# Fitting a minibinder's sheet to an archaeal cyclo-ligase

The starting design is an 88-residue minibinder that lays its beta sheet against the helices and nearby loops of an archaeal 5-formyltetrahydrofolate cyclo-ligase.

Target sequence: MDIKDYERKVLEMCRDFKTIFIYISKDDEVETRNIIKYLMFSGKRVVVPLSNIEKNEIELSEIGEFELLQKGAYGIDEPKKRIAVTKEDIEIFFVPGRMFDEKGNRKGRGKGYFDRFLEKIKGKKRIVGLCYRHQLMNKLETNEWDIPVDEIILAD

Starting binder: MKKEYEIEYKGRKIKYEIDLFKMPDFKVVLLTVKKDNGESYFVIAKAPPSFSEEEIEEIAELLAKSSIEELEELKKKLKKLGVNLMIF

The two are predicted to dock like this:
């Protein structure tokens, strides 16, 4: 199996970081399950978002076991054990988007979960968007609540 | 710490790069290997912190000189020394 260039770039970006936030990809998002596997293999603490539908918010959990990510390419379960972690522990954030522009603006699924989650860390922590080339637009129209990323990694 | 190497071994030109990350509890090495016969591979290696940079470089050279067929046996031997590999 061949490691992709963007996956190697993420590993290199995380060189000096211990605790990494990254989303678990679904639908048309840039694939992250292999990155999660590689980061965990490399001894990093990997933190993933869990959606709390009842509270309409994102909760955080560290992934404790490598084997929990081997169920299938697109059918990964949530971590069986939630391991408490705070945003302050996280050194870098990899976030999804349906669209990005070169200034770091992003559009998500319209519910604003990530925008609300990122609001408190903007300007304090490094935020990186993972983007396929077809998701990169010339210019996005943004709302007041849209939180831009600090940089973008193209996955293709 | 990145280092690049170009060597010749058994009639093949081999280029490889080591990117070493030093963490408190371990050392991680990203190894990229490209050979003039078109063979290439990437290795993520995690080693105990007790391994020196020189020992890491020696391991990387050994991996770079190996054929793809030999890498799985080396993975088993290195595991006995506490060095774990993912090979791509």

Binder strand 2 faces the target's Leu11 and Arg15, strand 3 reaches target Arg8 and Ser42, and strands 4 and 5 cover target Tyr38 and Phe41. The binder's tail rests against the target's N-terminus.

Every structure and outcome here is computed, with a model's interface score standing in for measured binding. Each variant is compared with the parent, the best design up to that point. Residues belong to the binder unless assigned to the target.

## The tail and strand 2

Phe88Asn replaces the terminal ring, which lies against target Met1, Ile3 and Tyr38. The score is essentially unchanged, so the parent stays. Asn88 touches target Met1 and hydrogen bonds to its backbone, perhaps compensating for the lost packing.

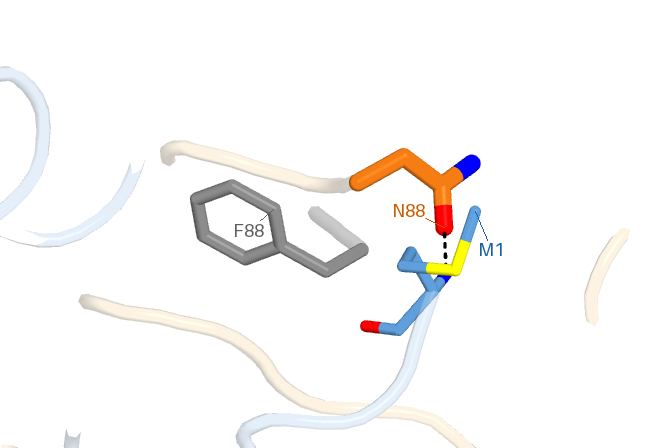
Phe88Asn beside target Met1, with the old side chain in gray, the new one in orange and target residues in blue. The close-ups each come from a single predicted structure, whose polar contacts are dashed; the description keeps to bonds found in a majority of the models.

The next variant combines Phe88Asn with Lys2Ile and Phe21Trp. Lys2 sits near the like charge of target Arg15, while Phe21 rests on target Leu11 and Arg15. The predicted gain is large, and this becomes the parent. Trp21 keeps those contacts and extends to target Ser42 and Lys44, Ile2 removes the repulsion, and Asn88 hydrogen bonds to target Tyr38 and the backbone of target Asp2. Since Asn88 alone made little difference, the broader ring and the removed charge probably matter, though neither is tested separately.

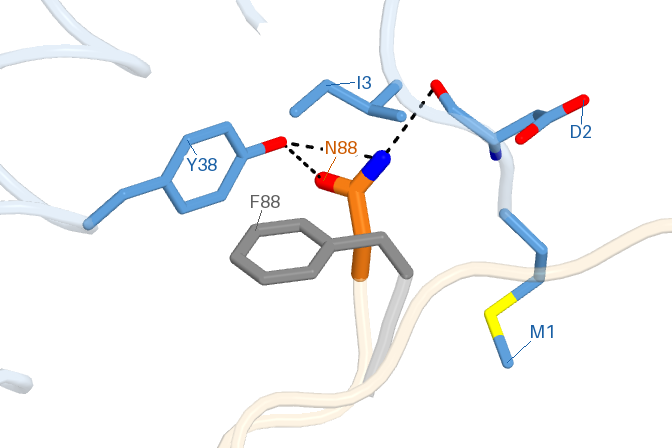
Phe88Asn with target Met1, Asp2, Ile3 and Tyr38.

## Across the middle of the sheet

Phe42Tyr adds a hydroxyl to a strand 4 ring that contacts target Ile3, Leu11 and Tyr38. This variant is inferior by the score. Tyr42 keeps target Ile3 and Leu11 but loses Tyr38, suggesting that a polar tip fits this hydrophobic patch poorly.

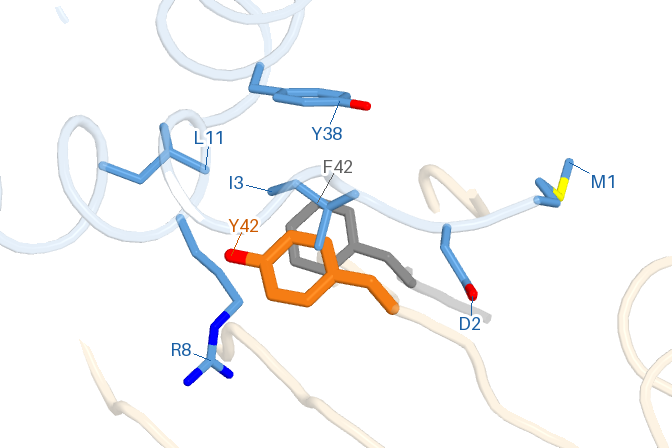
Phe42Tyr among target Ile3, Leu11 and Tyr38.

Asp19Ser, Val28Ser and Leu30Phe come together. In the parent, Asp19 forms a salt bridge with target Arg15, Val28 touches target Ser42, and Leu30 meets target Leu11. The model finds the variant less likely to bind. Ser28 hydrogen bonds to the backbone of target Ser42, and Phe30 spans target Leu11 and Ser42, but Ser19 only grazes target Arg15. The missing salt bridge may outweigh the additions.

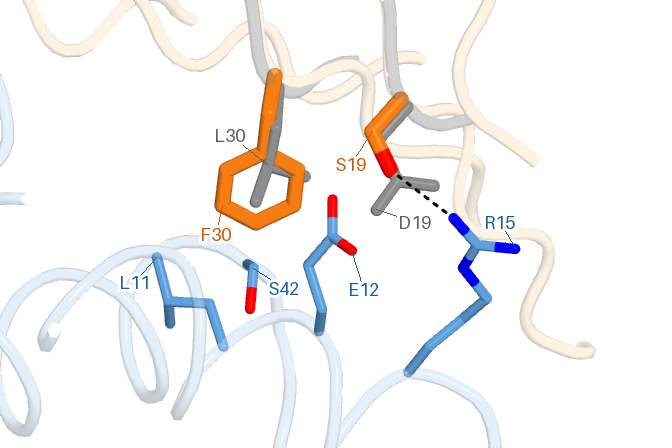
Leu30Phe and Asp19Ser with target Leu11, Glu12, Arg15 and Ser42.

Phe42Lys puts a charge in place of the ring lying on target Ile3, Leu11 and Tyr38. A large predicted loss follows, with no reliable docking arrangement. Burying an amine among those side chains is probably costly, in line with the tyrosine result.

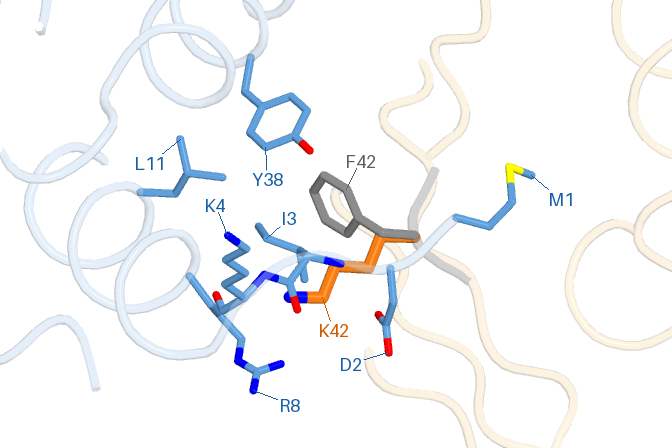
Phe42Lys on the parent's pose, near target Ile3, Leu11 and Tyr38.

Lys46Glu reverses the charge of a strand 4 residue that hydrogen bonds to the backbone of target Phe41. By the score it is far inferior, and the model cannot place it confidently. Target Phe41 lies near a helix end, where exposed carbonyls typically welcome a donor such as lysine and would repel glutamate.

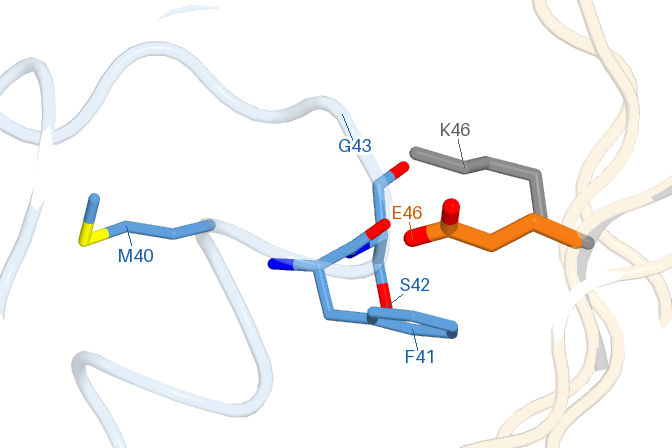
Lys46Glu on the parent's pose, beside target Phe41, Ser42 and Gly43.

Leu30Ala shortens the side chain touching target Leu11, while Met86Phe alters the strand 5 residue lying across target Lys37, Tyr38 and Phe41. The pair brings a predicted loss. Phe86 keeps methionine's partners, but Ala30 makes no lasting contact, so a gap over target Leu11 is a plausible cause.

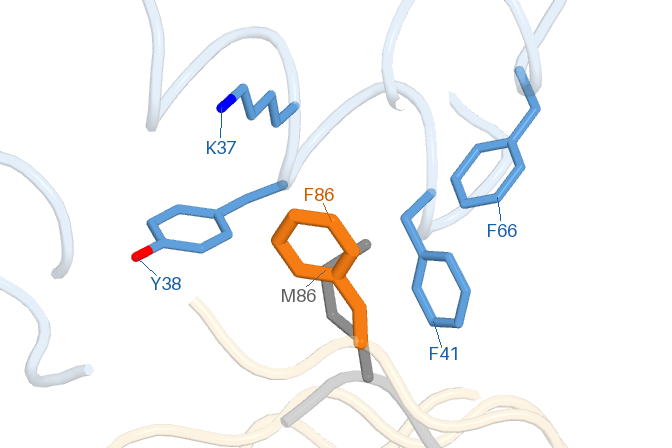
Met86Phe against target Lys37, Tyr38 and Phe41.

## The polar contacts and the aromatic patch

Asp19Arg and Ser40Asp change the salt bridge partner of target Arg15 and a serine that hydrogen bonds to target Asp2. By the model, binding becomes far less likely, and no dependable pose emerges. Each mutation would set like charges side by side, so either could be responsible.

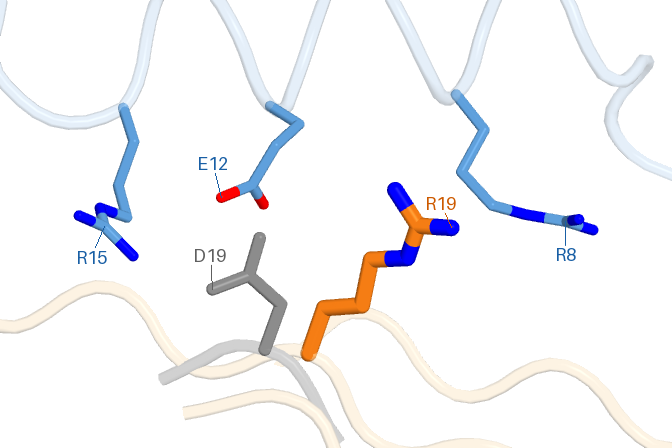
Asp19Arg near target Arg8, Glu12 and Arg15.

Ile2Val, Ile44Lys and Leu71Ile are tried as a group. Ile2 brushes target Glu12 and Arg15, Ile44 sits on target Tyr38 and Phe41, and Leu71, in helix 2, has no stable target contact. The predicted loss is large, and the placement is uncertain. Lys44 is the main suspect, since it brings charge to an aromatic surface while the other changes are conservative.

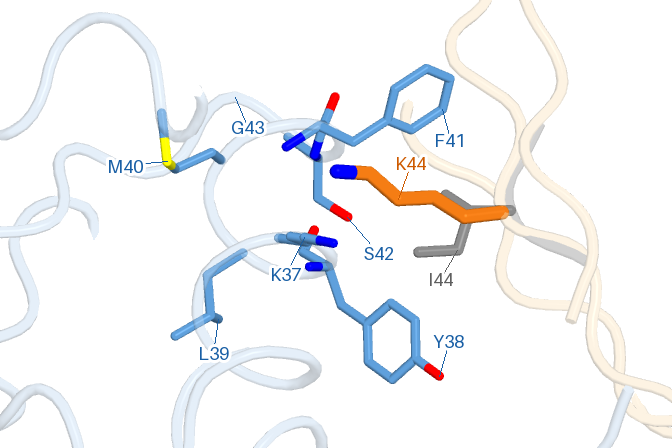
Ile44Lys on the parent's pose, near target Tyr38 and Phe41.

Ile2Gln, Leu30Met and Met86Asp alter the light touch on target Glu12 and Arg15, the contact with target Leu11, and the cover over target Lys37, Tyr38 and Phe41. The result is inferior by the score. Gln2 hydrogen bonds to target Arg15 and Met30 holds target Leu11, but Asp86 retains only target Phe41. The short, charged side chain probably covers too little.

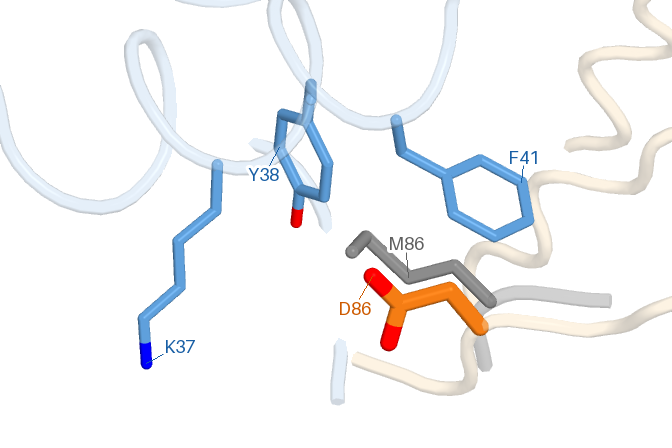
Met86Asp with target Lys37, Tyr38 and Phe41.

Asp19Tyr changes only the residue that pairs with target Arg15. The model rates it much less likely to bind. Tyr19 lies against target Glu12 and Arg15, but packing apparently cannot replace the salt bridge, which fits the earlier serine and arginine variants.

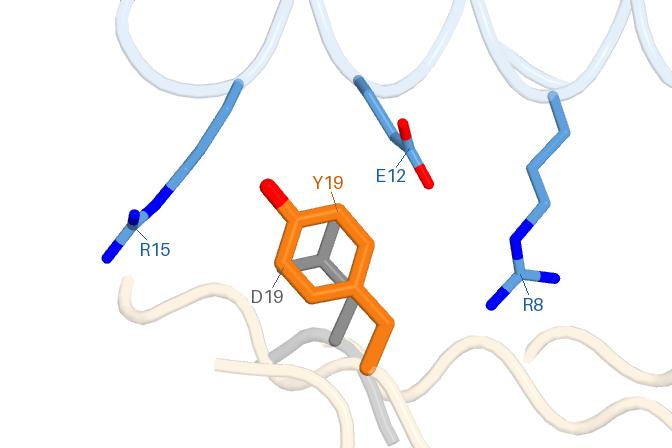
Asp19Tyr with target Arg8, Glu12 and Arg15.

## Strand 5 and strand 3

Leu85Lys changes a strand 5 residue that only skims target Phe41. It proves far inferior by the score, with no trustworthy pose. So faint a contact does not explain this. Side chains alternate faces along a strand, so Leu85 may point inward and support the binder's fold.

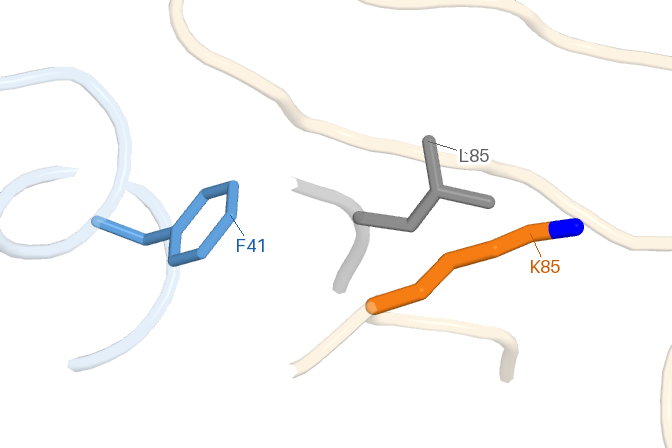
Leu85Lys on the parent's pose, near target Phe41.

Met1Tyr, Leu85Ile and Met86Ile arrive together. Met1 and Leu85 lightly touch target Arg15 and Phe41, respectively, and Met86 spans target Lys37, Tyr38 and Phe41. They produce a large predicted loss. Tyr1 finds no steady partner, Ile85 remains marginal, and Ile86 loses target Tyr38. That lost contact may contribute, though the mutations cannot be separated.

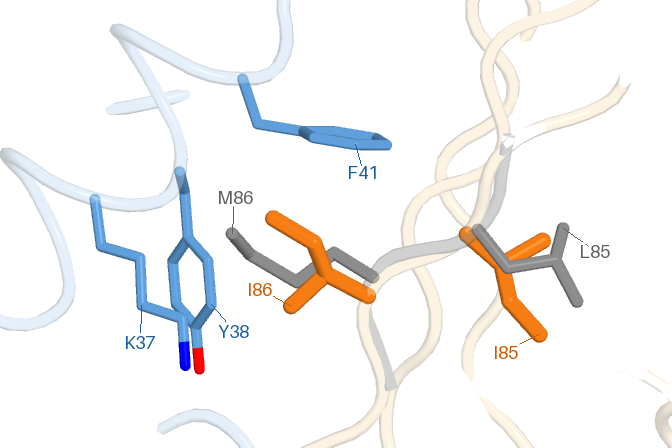
Met86Ile and Leu85Ile with target Lys37, Tyr38 and Phe41.

Phe26His and Thr32Ile both lie on strand 3. Phe26 rests on target Ser42 and Gly43, while Thr32 scarcely reaches target Asp2, Ile3 and Arg8. This variant is superior by the score and becomes the parent. His26 hydrogen bonds to the backbone of target Ser42, and Ile32 settles against target Ile3 and Arg8, although Asn88 loses its contacts with target Met1 and Asp2. Either the helix-end hydrogen bond or the fuller packing could account for the gain.

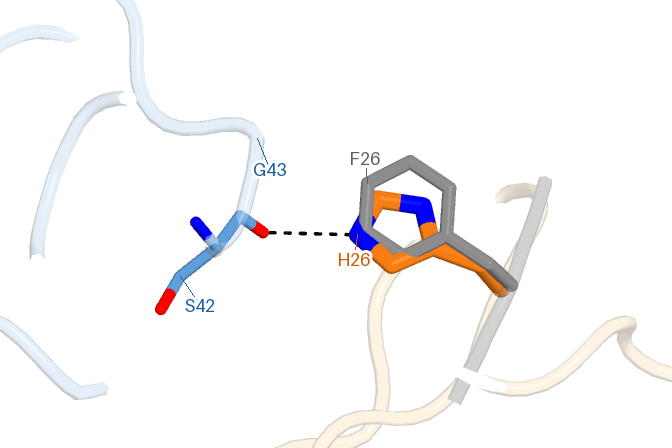
Phe26His beside target Ser42 and Gly43.

## The rim, the sheet and helix 2

Lys34Arg, Glu69Gly and Leu85Val involve two residues without steady target contacts and the leucine that skims target Phe41. Predicted binding holds about level, and the parent is kept. Arg34 forms a salt bridge with target Asp2, Gly69 stays off the interface, and Val85 remains marginal. The bridge may be too exposed to add much, or the other changes may offset it.

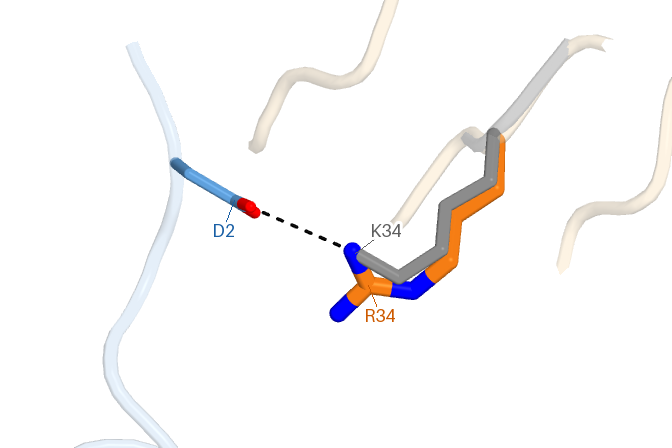
Lys34Arg with target Asp2.

Trp21Glu, Ile44Ala and Asn88Ile span the interface. Trp21 covers target Leu11, Arg15, Ser42 and Lys44, Ile44 contacts target Tyr38 and Phe41, and Asn88 hydrogen bonds to target Tyr38. Binding is far less likely, by the model. Glu21 pairs with target Lys44 but sits near target Asp16's negative charge, Ala44 keeps only target Phe41, and Ile88 touches target Tyr38 without a hydrogen bond. One new salt bridge probably cannot repay so much lost packing.

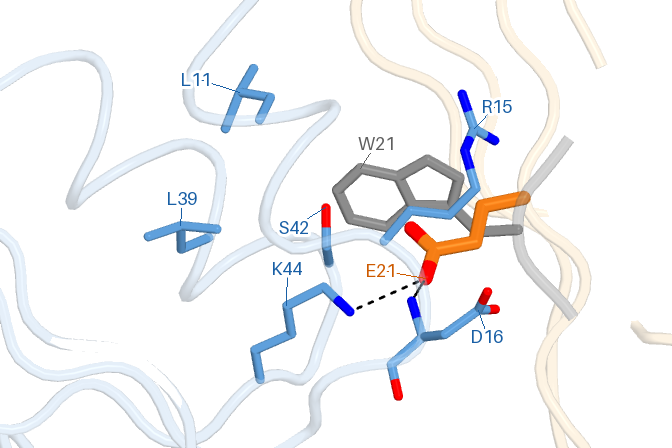
Trp21Glu among target Leu11, Arg15, Asp16, Ser42 and Lys44.

Tyr41Arg, Ile44Leu and Lys46Asn all fall on strand 4. Tyr41 grazes target Asp2, Ile44 lies on target Tyr38 and Phe41, and Lys46 bonds to the backbone of target Phe41. The combination gives a predicted loss. Each replacement preserves those contacts, while Ile2 leaves target Glu12 and Asp19 ends up near that like charge. These small shifts offer no clear explanation.

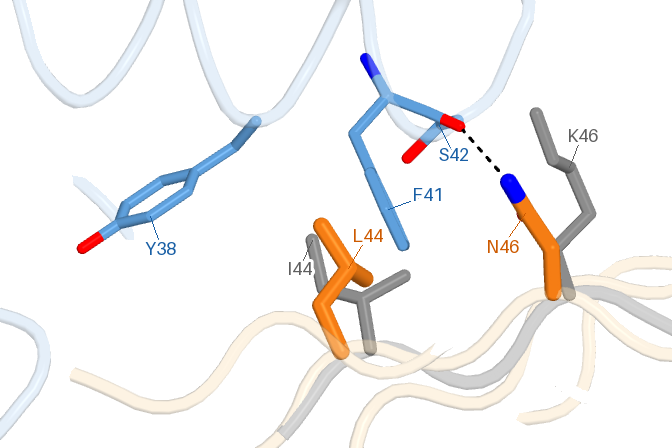
Ile44Leu and Lys46Asn with target Tyr38, Phe41 and Ser42.

Leu81Lys changes a helix 2 residue with no stable target contact. The model finds it more likely to bind, and it is carried forward. Lys81 also stays off the interface, so contacts do not explain the gain.

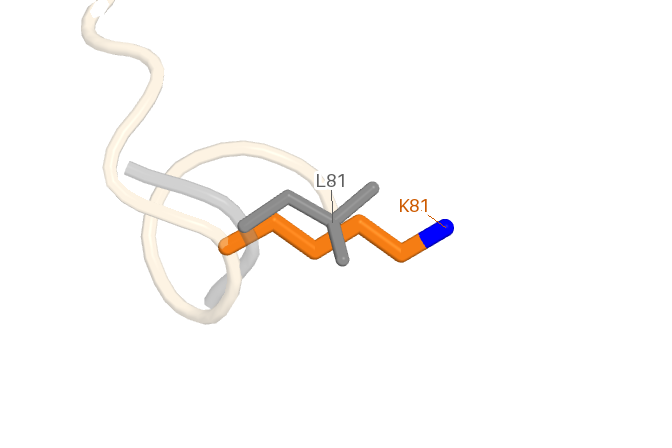
Leu81Lys, with no target residue close enough to draw.

## What this target wants

The Leu81Lys variant is the best design overall, far superior to the start by the score and with a confidently predicted interface. It carries Lys2Ile, Phe21Trp, Phe26His, Thr32Ile, Leu81Lys and Phe88Asn.

Final binder: MIKEYEIEYKGRKIKYEIDLWKMPDHKVVLLIVKKDNGESYFVIAKAPPSFSEEEIEEIAELLAKSSIEELEELKKKLKKKGVNLMIN

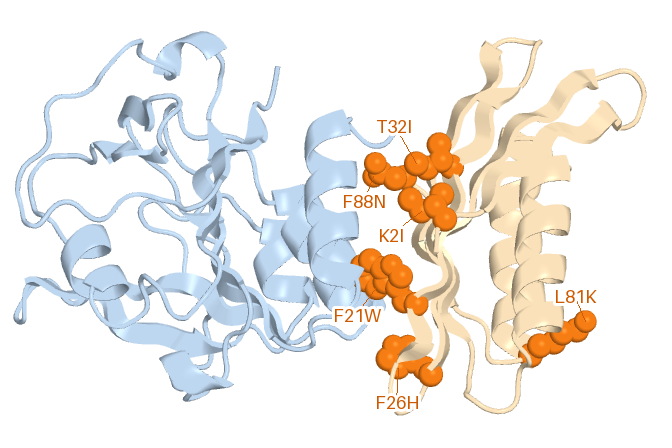
The final complex, with the target in pale blue, the binder in pale orange and the mutated side chains as orange spheres.

The predictions favor a hydrophobic sheet face with well-matched polar edges. Single mutations give the clearest support to Phe42 on target Ile3 and Tyr38, Asp19 paired with target Arg15, and a donor such as Lys46 at the backbone of target Phe41. Position 85 appears to need a nonpolar residue, perhaps for the fold.

Grouped mutations point more tentatively to a broad ring at 21, Leu30 over target Leu11, Ile32 against target Ile3 and Arg8, and Ile44 and Met86 across target Tyr38 and Phe41. At the edges, the best design uses a neutral residue at 2 and hydrogen bonds from His26, Ser40 and Asn88.

The predictions argue against polar or charged groups at 42, acid at 46 and giving up the salt bridge at 19. They also caution against shrinking the hydrophobic side chains, adding charge over the target's aromatic patch, or placing like charges beside target Arg15 and Asp2.